Researcher: The target is a type II toxin-antitoxin system RelE/ParE family toxin from Segatella: MEIIWSDMALHQLDGILDYVEEHFGASVSRKTLDDIDSKVGRLLLFPESGTPDYSYSSKLLNDKVLIRHLNIGPNVVYYNIDGEIINIMVIAHYRQSTVTVVKMINRFIEHHTK

The starting nanobody, numbered sequentially along its chain, is: EVQLVESGGGLVQPGRSLTLSCAASGFTFGNSVMGWYRQAPGKQRELVAAIAGGATRYADSVKGRFTISRDNAKNSIYLQMNSLRPEDTALYYCARYSPRASPNSLVWGQGTQVTVSS

Co-folded model of the target and the binder:
Amino acid sequence: MEIIWSDMALHQLDGILDYVEEHFGASVSRKTLDDIDSKVGRLLLFPESGTPDYSYSSKLLNDKVLIRHLNIGPNVVYYNIDGEIINIMVIAHYRQSTVTVVKMINRFIEHHTK
Amino acid sequence: EVQLVESGGGLVQPGRSLTLSCAASGFTFGNSVMGWYRQAPGKQRELVAAIAGGATRYADSVKGRFTISRDNAKNSIYLQMNSLRPEDTALYYCARYSPRASPNSLVWGQGTQVTVSS
């Protein structure tokens, strides 16, 4: 069992941490990273602990991909399980629209299923 | 710099026990997600046991025989391996979850060899 972050998700994580540092300081940004690390890392223990999102899953280019999510403060991590791999596809603010999140996930699927 | 140093591997007879140790430095230990992985010859590296806070997970092949534990005062995790079998022969790695570690979000130690044979 391994956790792999997409390049897009890593970029989104950097943006979240930069925003928190700018508005709340470096100490809060470091705690935010520690919280994300801890909660995403727990997927190694409990891969299916995230909430399955059947509505998002039905809107994907590949309807056999089941999306799960974790809520970590105001941020939502979207992932799937593919055999022994947990793919962290997107991390976004909870106010992001379903359409935007689905587009991001479909971009991941295009680059990683073909 | 993150450092993970494994010890305690060796050659043992089937049915015997070993304890692996992993001393960690260079990161905040108390809230980290850590584990033991192993790689047998010709096989992919596989998760053996993981620990996060007080929660643990084991591979089905080792449940009831292996126990992972954590000592925050010593910045260490351990793997108690009981009732060892020839199939447990592998290079055992201590690992720490880190999302920015390439390519698989894990920082690895150098490994310690466990060989179970008569």
């Amino acid at each position: 069992m391994e956790i792999i972050w997409s390049d897009m998700a890593l970029h989104q994580l950097d943006g979240i941490l930069d925003y928190v540092e700018e508005h709340f300081g470096a100490s809060v940004s470091r705690k935010t990273l520690d919280d994300i690390d801890s909660k995403v890392g727990r997927l190694l223990l409990f891969p299916e602990s995230g909430t399955p999102d059947y509505s998002y899953s039905s809107k994907l280019l590949n309807d056999k991909v089941l999306i799960r999510h974790l809520n970590i403060g105001p941020n939502v991590v979207y992932y799937n399980i593919d055999g022994e791999i947990i793919n962290i596809m997107v991390i976004a603010h909870y106010r992001q629209s379903t359409v935007t999140v689905v587009k991001m996930i479909n971009r991941f699927i295009e680059h990683h299923t073909k | 710099e993150v450092q993970l140093v494994e010890s305690g591997g060796g050659l043992v007879q089937p049915g015997r026990s070993l304890t692996l140790s992993c001393a960690a430095s260079g990161f905040t230990f108390g809230n980290s997600v850590m584990g033991w992985y192993r790689q047998a010859p010709g096989k992919q590296r596989e998760l053996v046991a993981a620990i996060a806070g007080g929660a643990t997970r084991y591979a089905d092949s080792v449940k009831g025989r292996f126990t992972i534990s954590r000592d925050n005062a010593k910045n260490s995790i351990y793997l108690q391996m009981n009732s060892l079998r020839p199939e447990d022969t592998a290079l055992y790695y201590c690992a720490r979850y880190s999302p920015r570690a390439s390519p698989n979000s894990l920082v690895w130690g150098q490994g310690t060899q466990v060989t179970v044979s008569s």

Modeller: Every structure and binding effect discussed here is a computational prediction, not a measurement.

Researcher: Take R57F, in the binder's CDR2. True or false: this variant and the starting design bind about equally?

Modeller: False; the variant is predicted to bind worse. The arginine hydrogen-bonds to the backbone of target L44 and rests against target L45. A phenylalanine ring cannot make that bond, but the variant has no reliable bound structure, so the cause is uncertain. The starting sequence remains the working design.

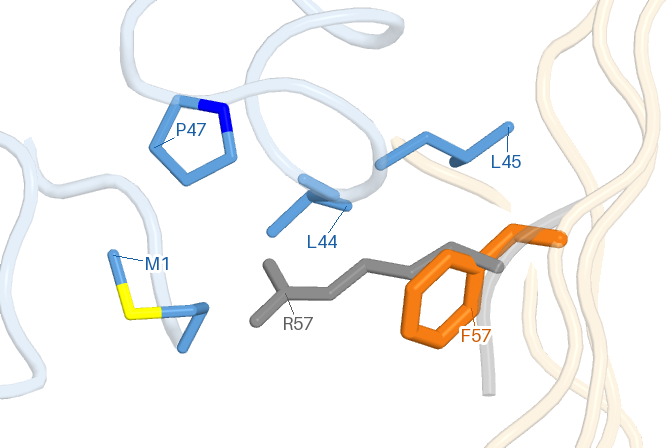
R57F with target M1, L44, L45 and P47, showing the old side chain in gray, the new one in orange and target residues in blue. These views use one predicted model apiece and draw its polar contacts as dashes; a bond that most other predictions lack is treated as absent in the text.

Researcher: Good or bad for binding: R57K?

Modeller: Neither, by prediction. Lysine still lies against target L45 and bonds to that residue's backbone instead of L44's, while binder T28 picks up a contact with target D34. One long, flexible, positive side chain seems able to replace another in this setting. The working design keeps arginine.

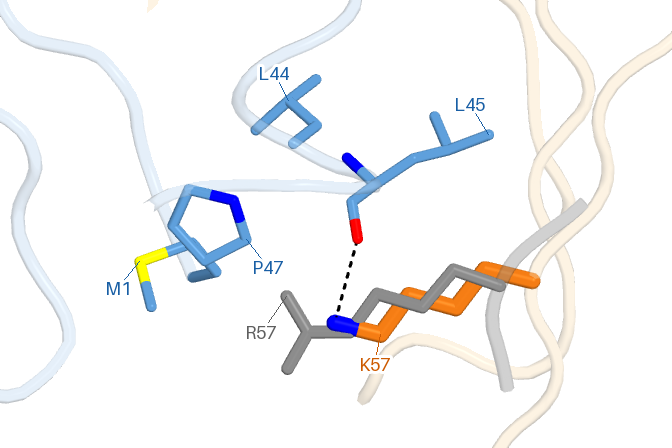
R57K beside target M1, L44, L45 and P47.

Researcher: How does T56P, next door in CDR2, alter the interaction?

Modeller: It weakens the predicted interaction. Threonine and proline both only graze target L45, but the backbone hydrogen bond between binder A52 and target R42 disappears. Proline restricts the backbone, so it may disturb the surrounding loop. T56 stays.

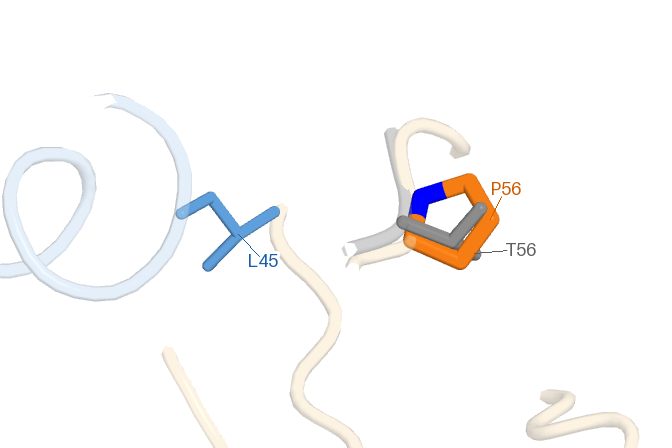
T56P beside target L45.

Researcher: Suppose I claim that N31Q, in CDR1, binds about as well as the working design. Is that true?

Modeller: True, as modelled. Either amide just brushes target S38, so the extra length appears to add nothing. The hydrogen bond from binder R57 to target L44 is lost without evident cost. The mutation is not carried forward.

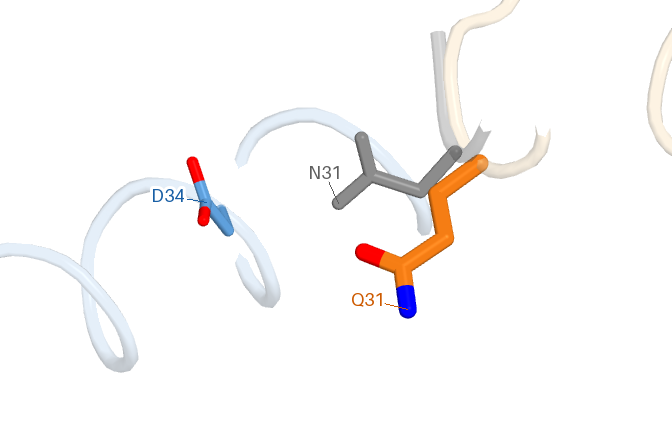
N31Q with target D34.

Researcher: Is L106F, in CDR3, good or bad for binding?

Modeller: Good; predicted binding improves. Leucine has no lasting contact with the target, whereas phenylalanine settles against target E2 and L44. The larger, flat ring probably bridges a gap, meeting the hydrophobic leucine and the nonpolar part of the glutamate. L106F joins the working design.

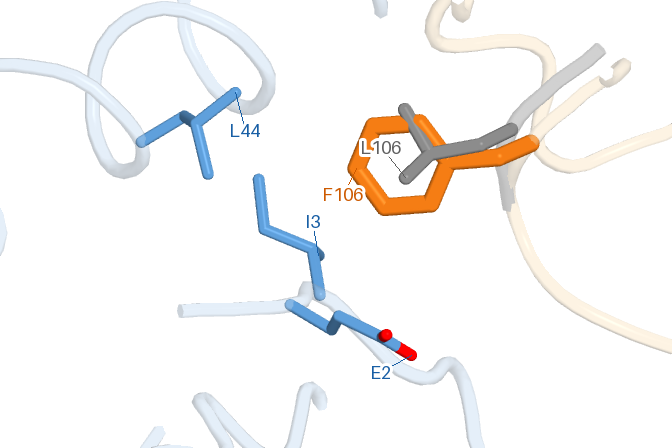
L106F among target E2, I3 and L44.

Researcher: With F106 in the binder, how does R57K alter the interaction?

Modeller: Now the computed interaction is diminished. Lysine keeps the bond to the target's L44 backbone and the contact with L45, but misses P47, which arginine reaches in this design. Binder S105 also loses its hydrogen bond to the backbone of target I3. Either loss might contribute, and the effect of this mutation evidently depends on its background. R57 stays.

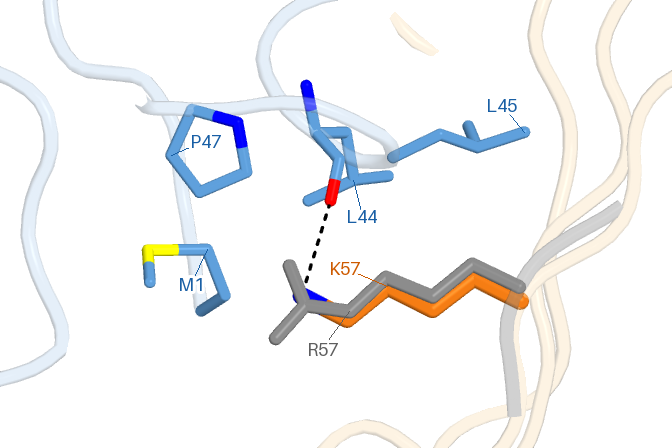
R57K with target M1, L44, L45 and P47.

Researcher: True or false: the R57I variant and the working design bind about equally?

Modeller: False; it is predicted to bind far worse and is dropped. Arginine's contacts with target L44, L45 and P47 give way to a placement too uncertain to interpret. Isoleucine is nonpolar and branches close to the backbone, which may suit this site poorly.

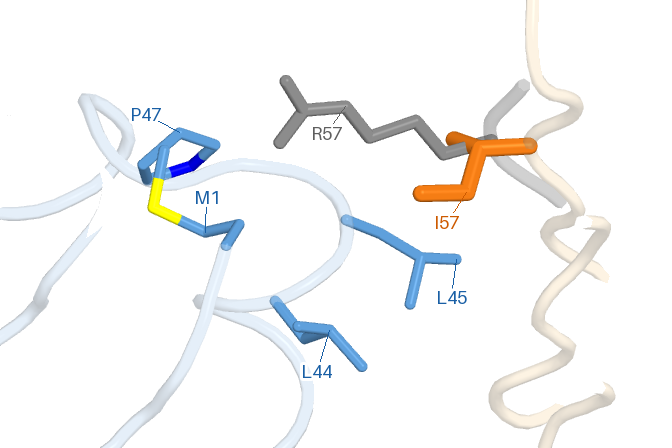
R57I near target M1, L44, L45 and P47.

Researcher: Back in CDR1, is N31R good or bad?

Modeller: Neither; expected binding is about the same. Where asparagine hardly meets target S38, arginine forms a salt bridge with target D35. Charge pairs at the edge of an interface often gain little over their interactions with water, which may apply here. The binder keeps N31.

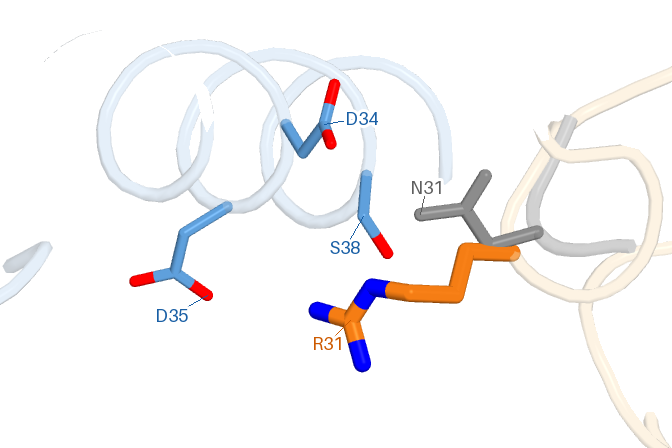
N31R beside target D34, D35 and S38.

Researcher: What does R57Y do to the interaction?

Modeller: It reduces predicted binding. Tyrosine still leans on target L45, but has neither the bond to the L44 backbone nor the P47 contact. Taken with phenylalanine, this suggests that a rigid ring fits badly here, even with a hydroxyl attached. The working design is unchanged.

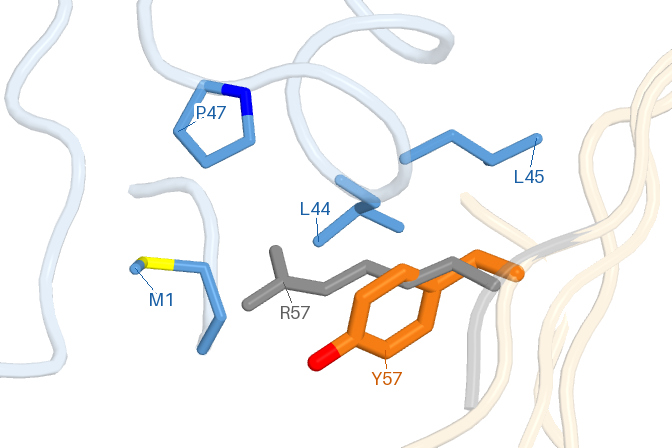
R57Y alongside target M1, L44, L45 and P47.

Researcher: My claim is that A50Y, in CDR2, binds about as well as the working design. True or false?

Modeller: False; modelled binding is worse. Both side chains touch target L44 and L45, but other contacts rearrange. Binder T28 and N31 gain hydrogen bonds to target D34 and S38, and binder V33 meets target R42. Meanwhile, binder Y37 and S105 lose their bonds to the backbone of target M1 and I3, and binder R45 loses its salt bridge to target E2. The bulky ring may lever the binder away from the target's N-terminus. A50 stays.

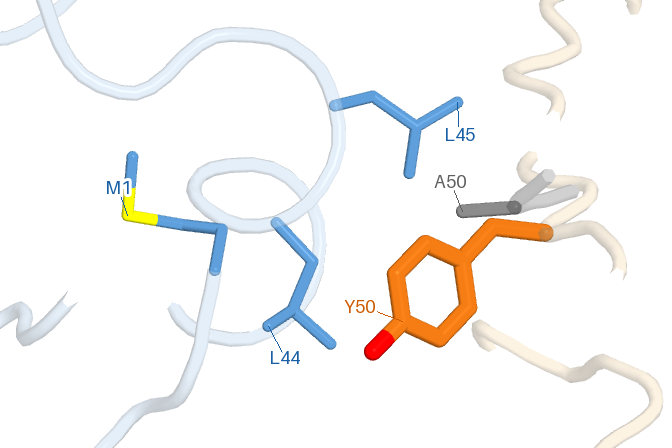
A50Y with target M1, L44 and L45.

Researcher: Good or bad for binding: P99A, in CDR3?

Modeller: Good, with a large predicted gain. Proline sits against target W5 and D37. Alanine keeps the W5 contact and makes a backbone hydrogen bond to D37, and binder S98 now bonds to D37 too. Proline lacks a backbone NH, so replacing it plausibly supplies a donor and lets the loop settle around the aspartate. The gain comes despite the loss of the bond from binder S105 to target I3. The working design now carries P99A and L106F.

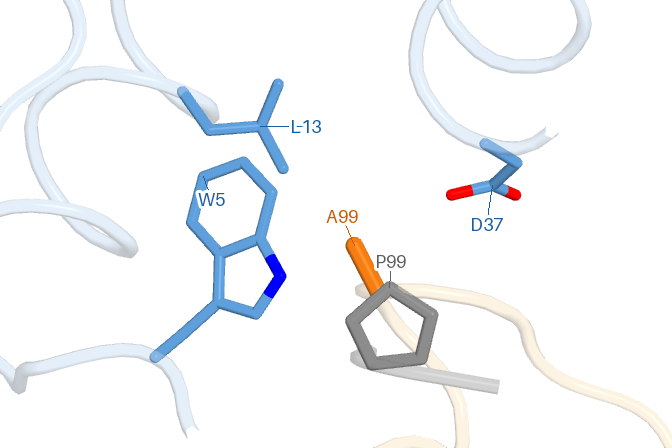
P99A among target W5, L13 and D37.

Researcher: How does V33K, in CDR1, change the interaction?

Modeller: The predicted interaction is greatly diminished. Valine nestles against S38 and G41 on a target helix, where glycine allows a close approach. The lysine variant has no dependable bound arrangement, so I can only infer that a long, charged side chain is hard to bury there. V33 stays.

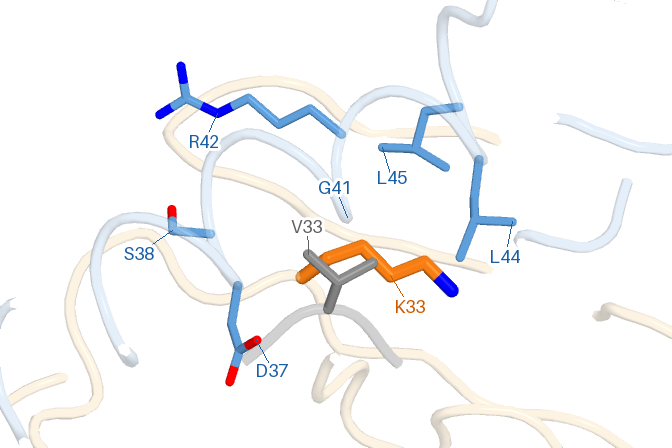
V33K with target D37, S38, G41, R42, L44 and L45.

Researcher: The R57S variant and the working design bind about equally. True or false?

Modeller: True, according to the predictions. Serine gives up the hydrogen bond to target L44 but still touches L45, and binder Y37 gains a contact with target E2. That bond is therefore dispensable, at least in this background, and the trouble with the rings and isoleucine may lie more in their shape or hydrophobicity. The working design retains R57.

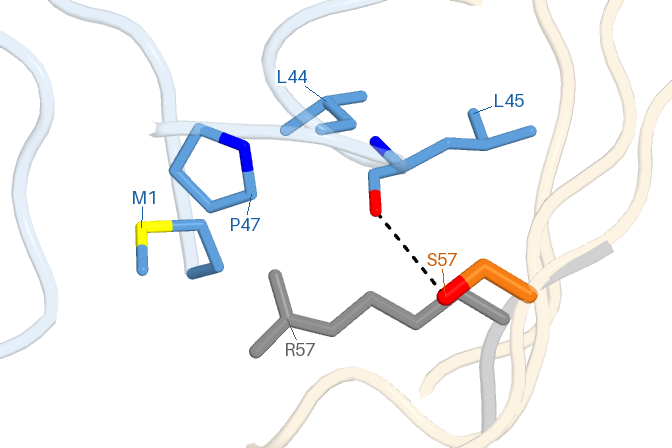
R57S beside target M1, L44, L45 and P47.

Researcher: Is R100L, in CDR3, good or bad for binding?

Modeller: Bad, as computed. Arginine lies along target L13 and L33 and forms a salt bridge with D14. Leucine cannot pair with that charge, and contacts target W5, L13 and D37. The binder also shifts: its T28 gains packing and a hydrogen bond with target D34, its A52 moves from target L45 to R42, and its Y37 and R57 lose their bonds to the target backbone. The arginine probably helps hold the binder's orientation, and it stays.

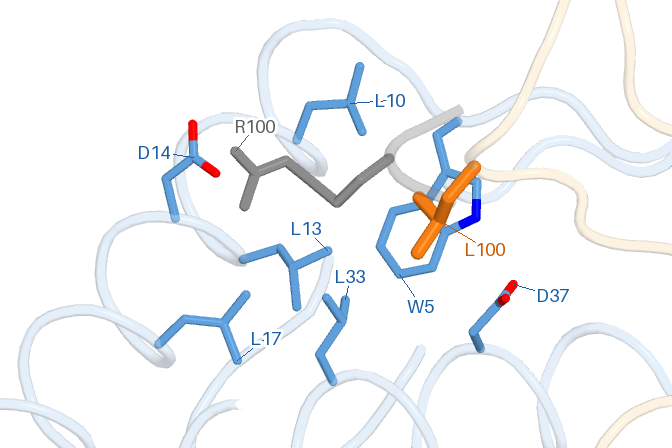
R100L among target W5, L13, D14, L33 and D37.

Researcher: How does Y97F, also in CDR3, affect the interaction?

Modeller: The modelled interaction weakens. The ring still covers target I3, D37, V40 and G41, but the hydrogen bond to target W5 is gone. Since the mutation removes only the hydroxyl, that bond is the likely reason. Y97 is retained.

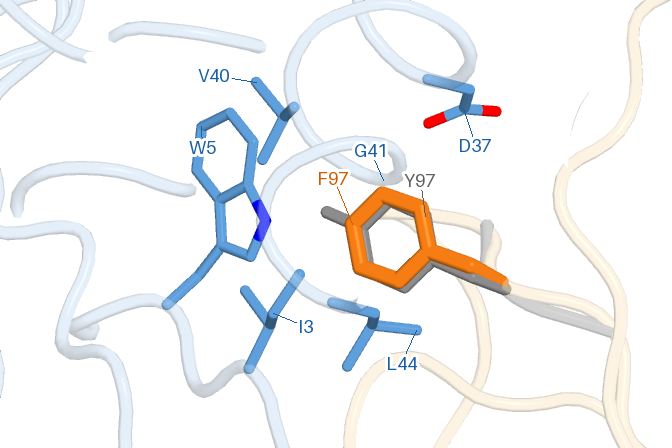
Y97F with target I3, W5, D37, V40, G41 and L44.

Researcher: True or false: Y97A binds about as well as the working design?

Modeller: False; it is expected to bind far worse. Alanine loses both the bond to target W5 and the ring's packing, only skimming target D37, G41 and L44. A new hydrogen bond from binder S105 to the backbone of target W5 does not compensate. The steeper drop than with phenylalanine suggests that the ring matters as well as its hydroxyl. Tyrosine stays.

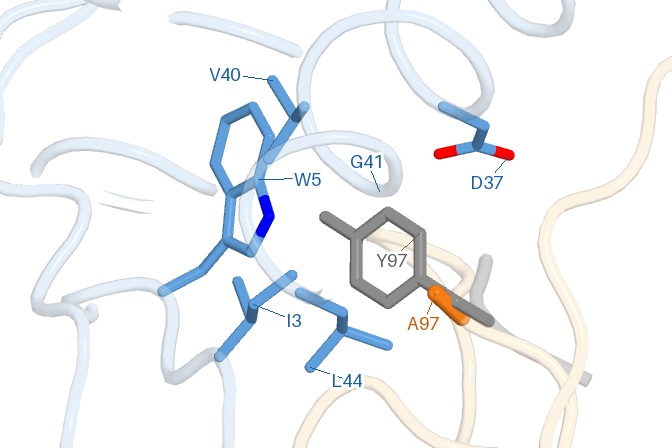
Y97A among target I3, W5, D37, V40, G41 and L44.

Researcher: Good or bad for binding: A55L, in CDR2?

Modeller: Neither; predicted binding is about level. Alanine already touches target F46, and leucine does the same without finding another partner, so its extra hydrophobic surface seems to go unused. The binder keeps A55.

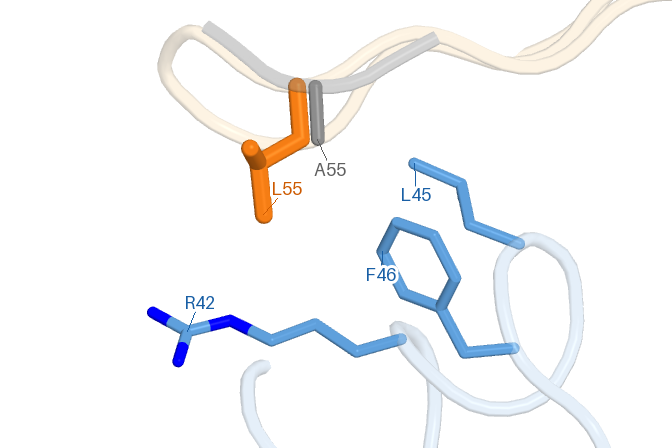
A55L beside target R42, L45 and F46.

Researcher: Which design comes out best overall?

Modeller: The one carrying P99A and L106F. It is predicted to bind far better than the starting nanobody, and its interface is modelled with confidence. Its sequence is: EVQLVESGGGLVQPGRSLTLSCAASGFTFGNSVMGWYRQAPGKQRELVAAIAGGATRYADSVKGRFTISRDNAKNSIYLQMNSLRPEDTALYYCARYSARASPNSFVWGQGTQVTVSS

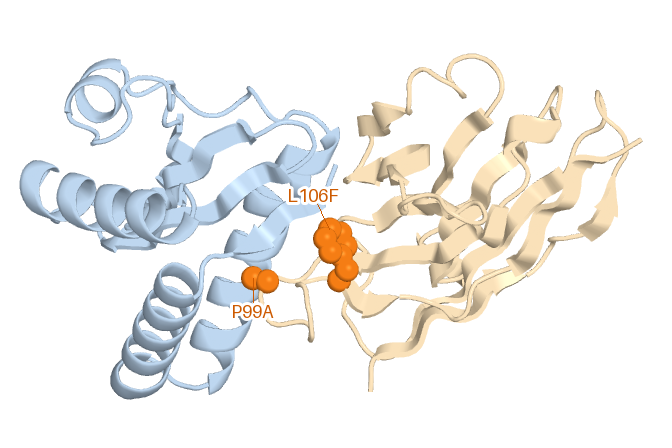
The whole final complex, with the target pale blue, the binder pale orange and the binder's A99 and F106 side chains as orange spheres.

Researcher: What does this target want from a binder?

Modeller: The predictions favor an interface carried largely by CDR3. Binder position 97 is best as tyrosine, with a ring to cover the target's I3, V40 and G41 and a hydroxyl to reach its W5. At 99, alanine beats proline, apparently because its backbone can join binder S98 in bonding to target D37. At 100, arginine offers both a nonpolar stem for target L13 and L33 and a charge for D14. At 106, an aromatic ring reaches target E2 and L44 where leucine does not.

Outside CDR3, the predictions favor compact side chains facing the target's helical surface: valine at binder position 33 and alanine at 50. Position 57 suits arginine, with serine and lysine each matching it in one background, though lysine falls short in another. In the framework, binder Y37 and R45 engage target M1 and E2, but no variant isolates their contribution.

For predicted affinity, avoid lysine at binder position 33, a bulky ring at 50, proline at 56, and aromatic or branched hydrophobic residues at 57, and do not trim Y97 or trade R100 for leucine. Expect little from larger side chains at 31 or 55, even when one adds a salt bridge.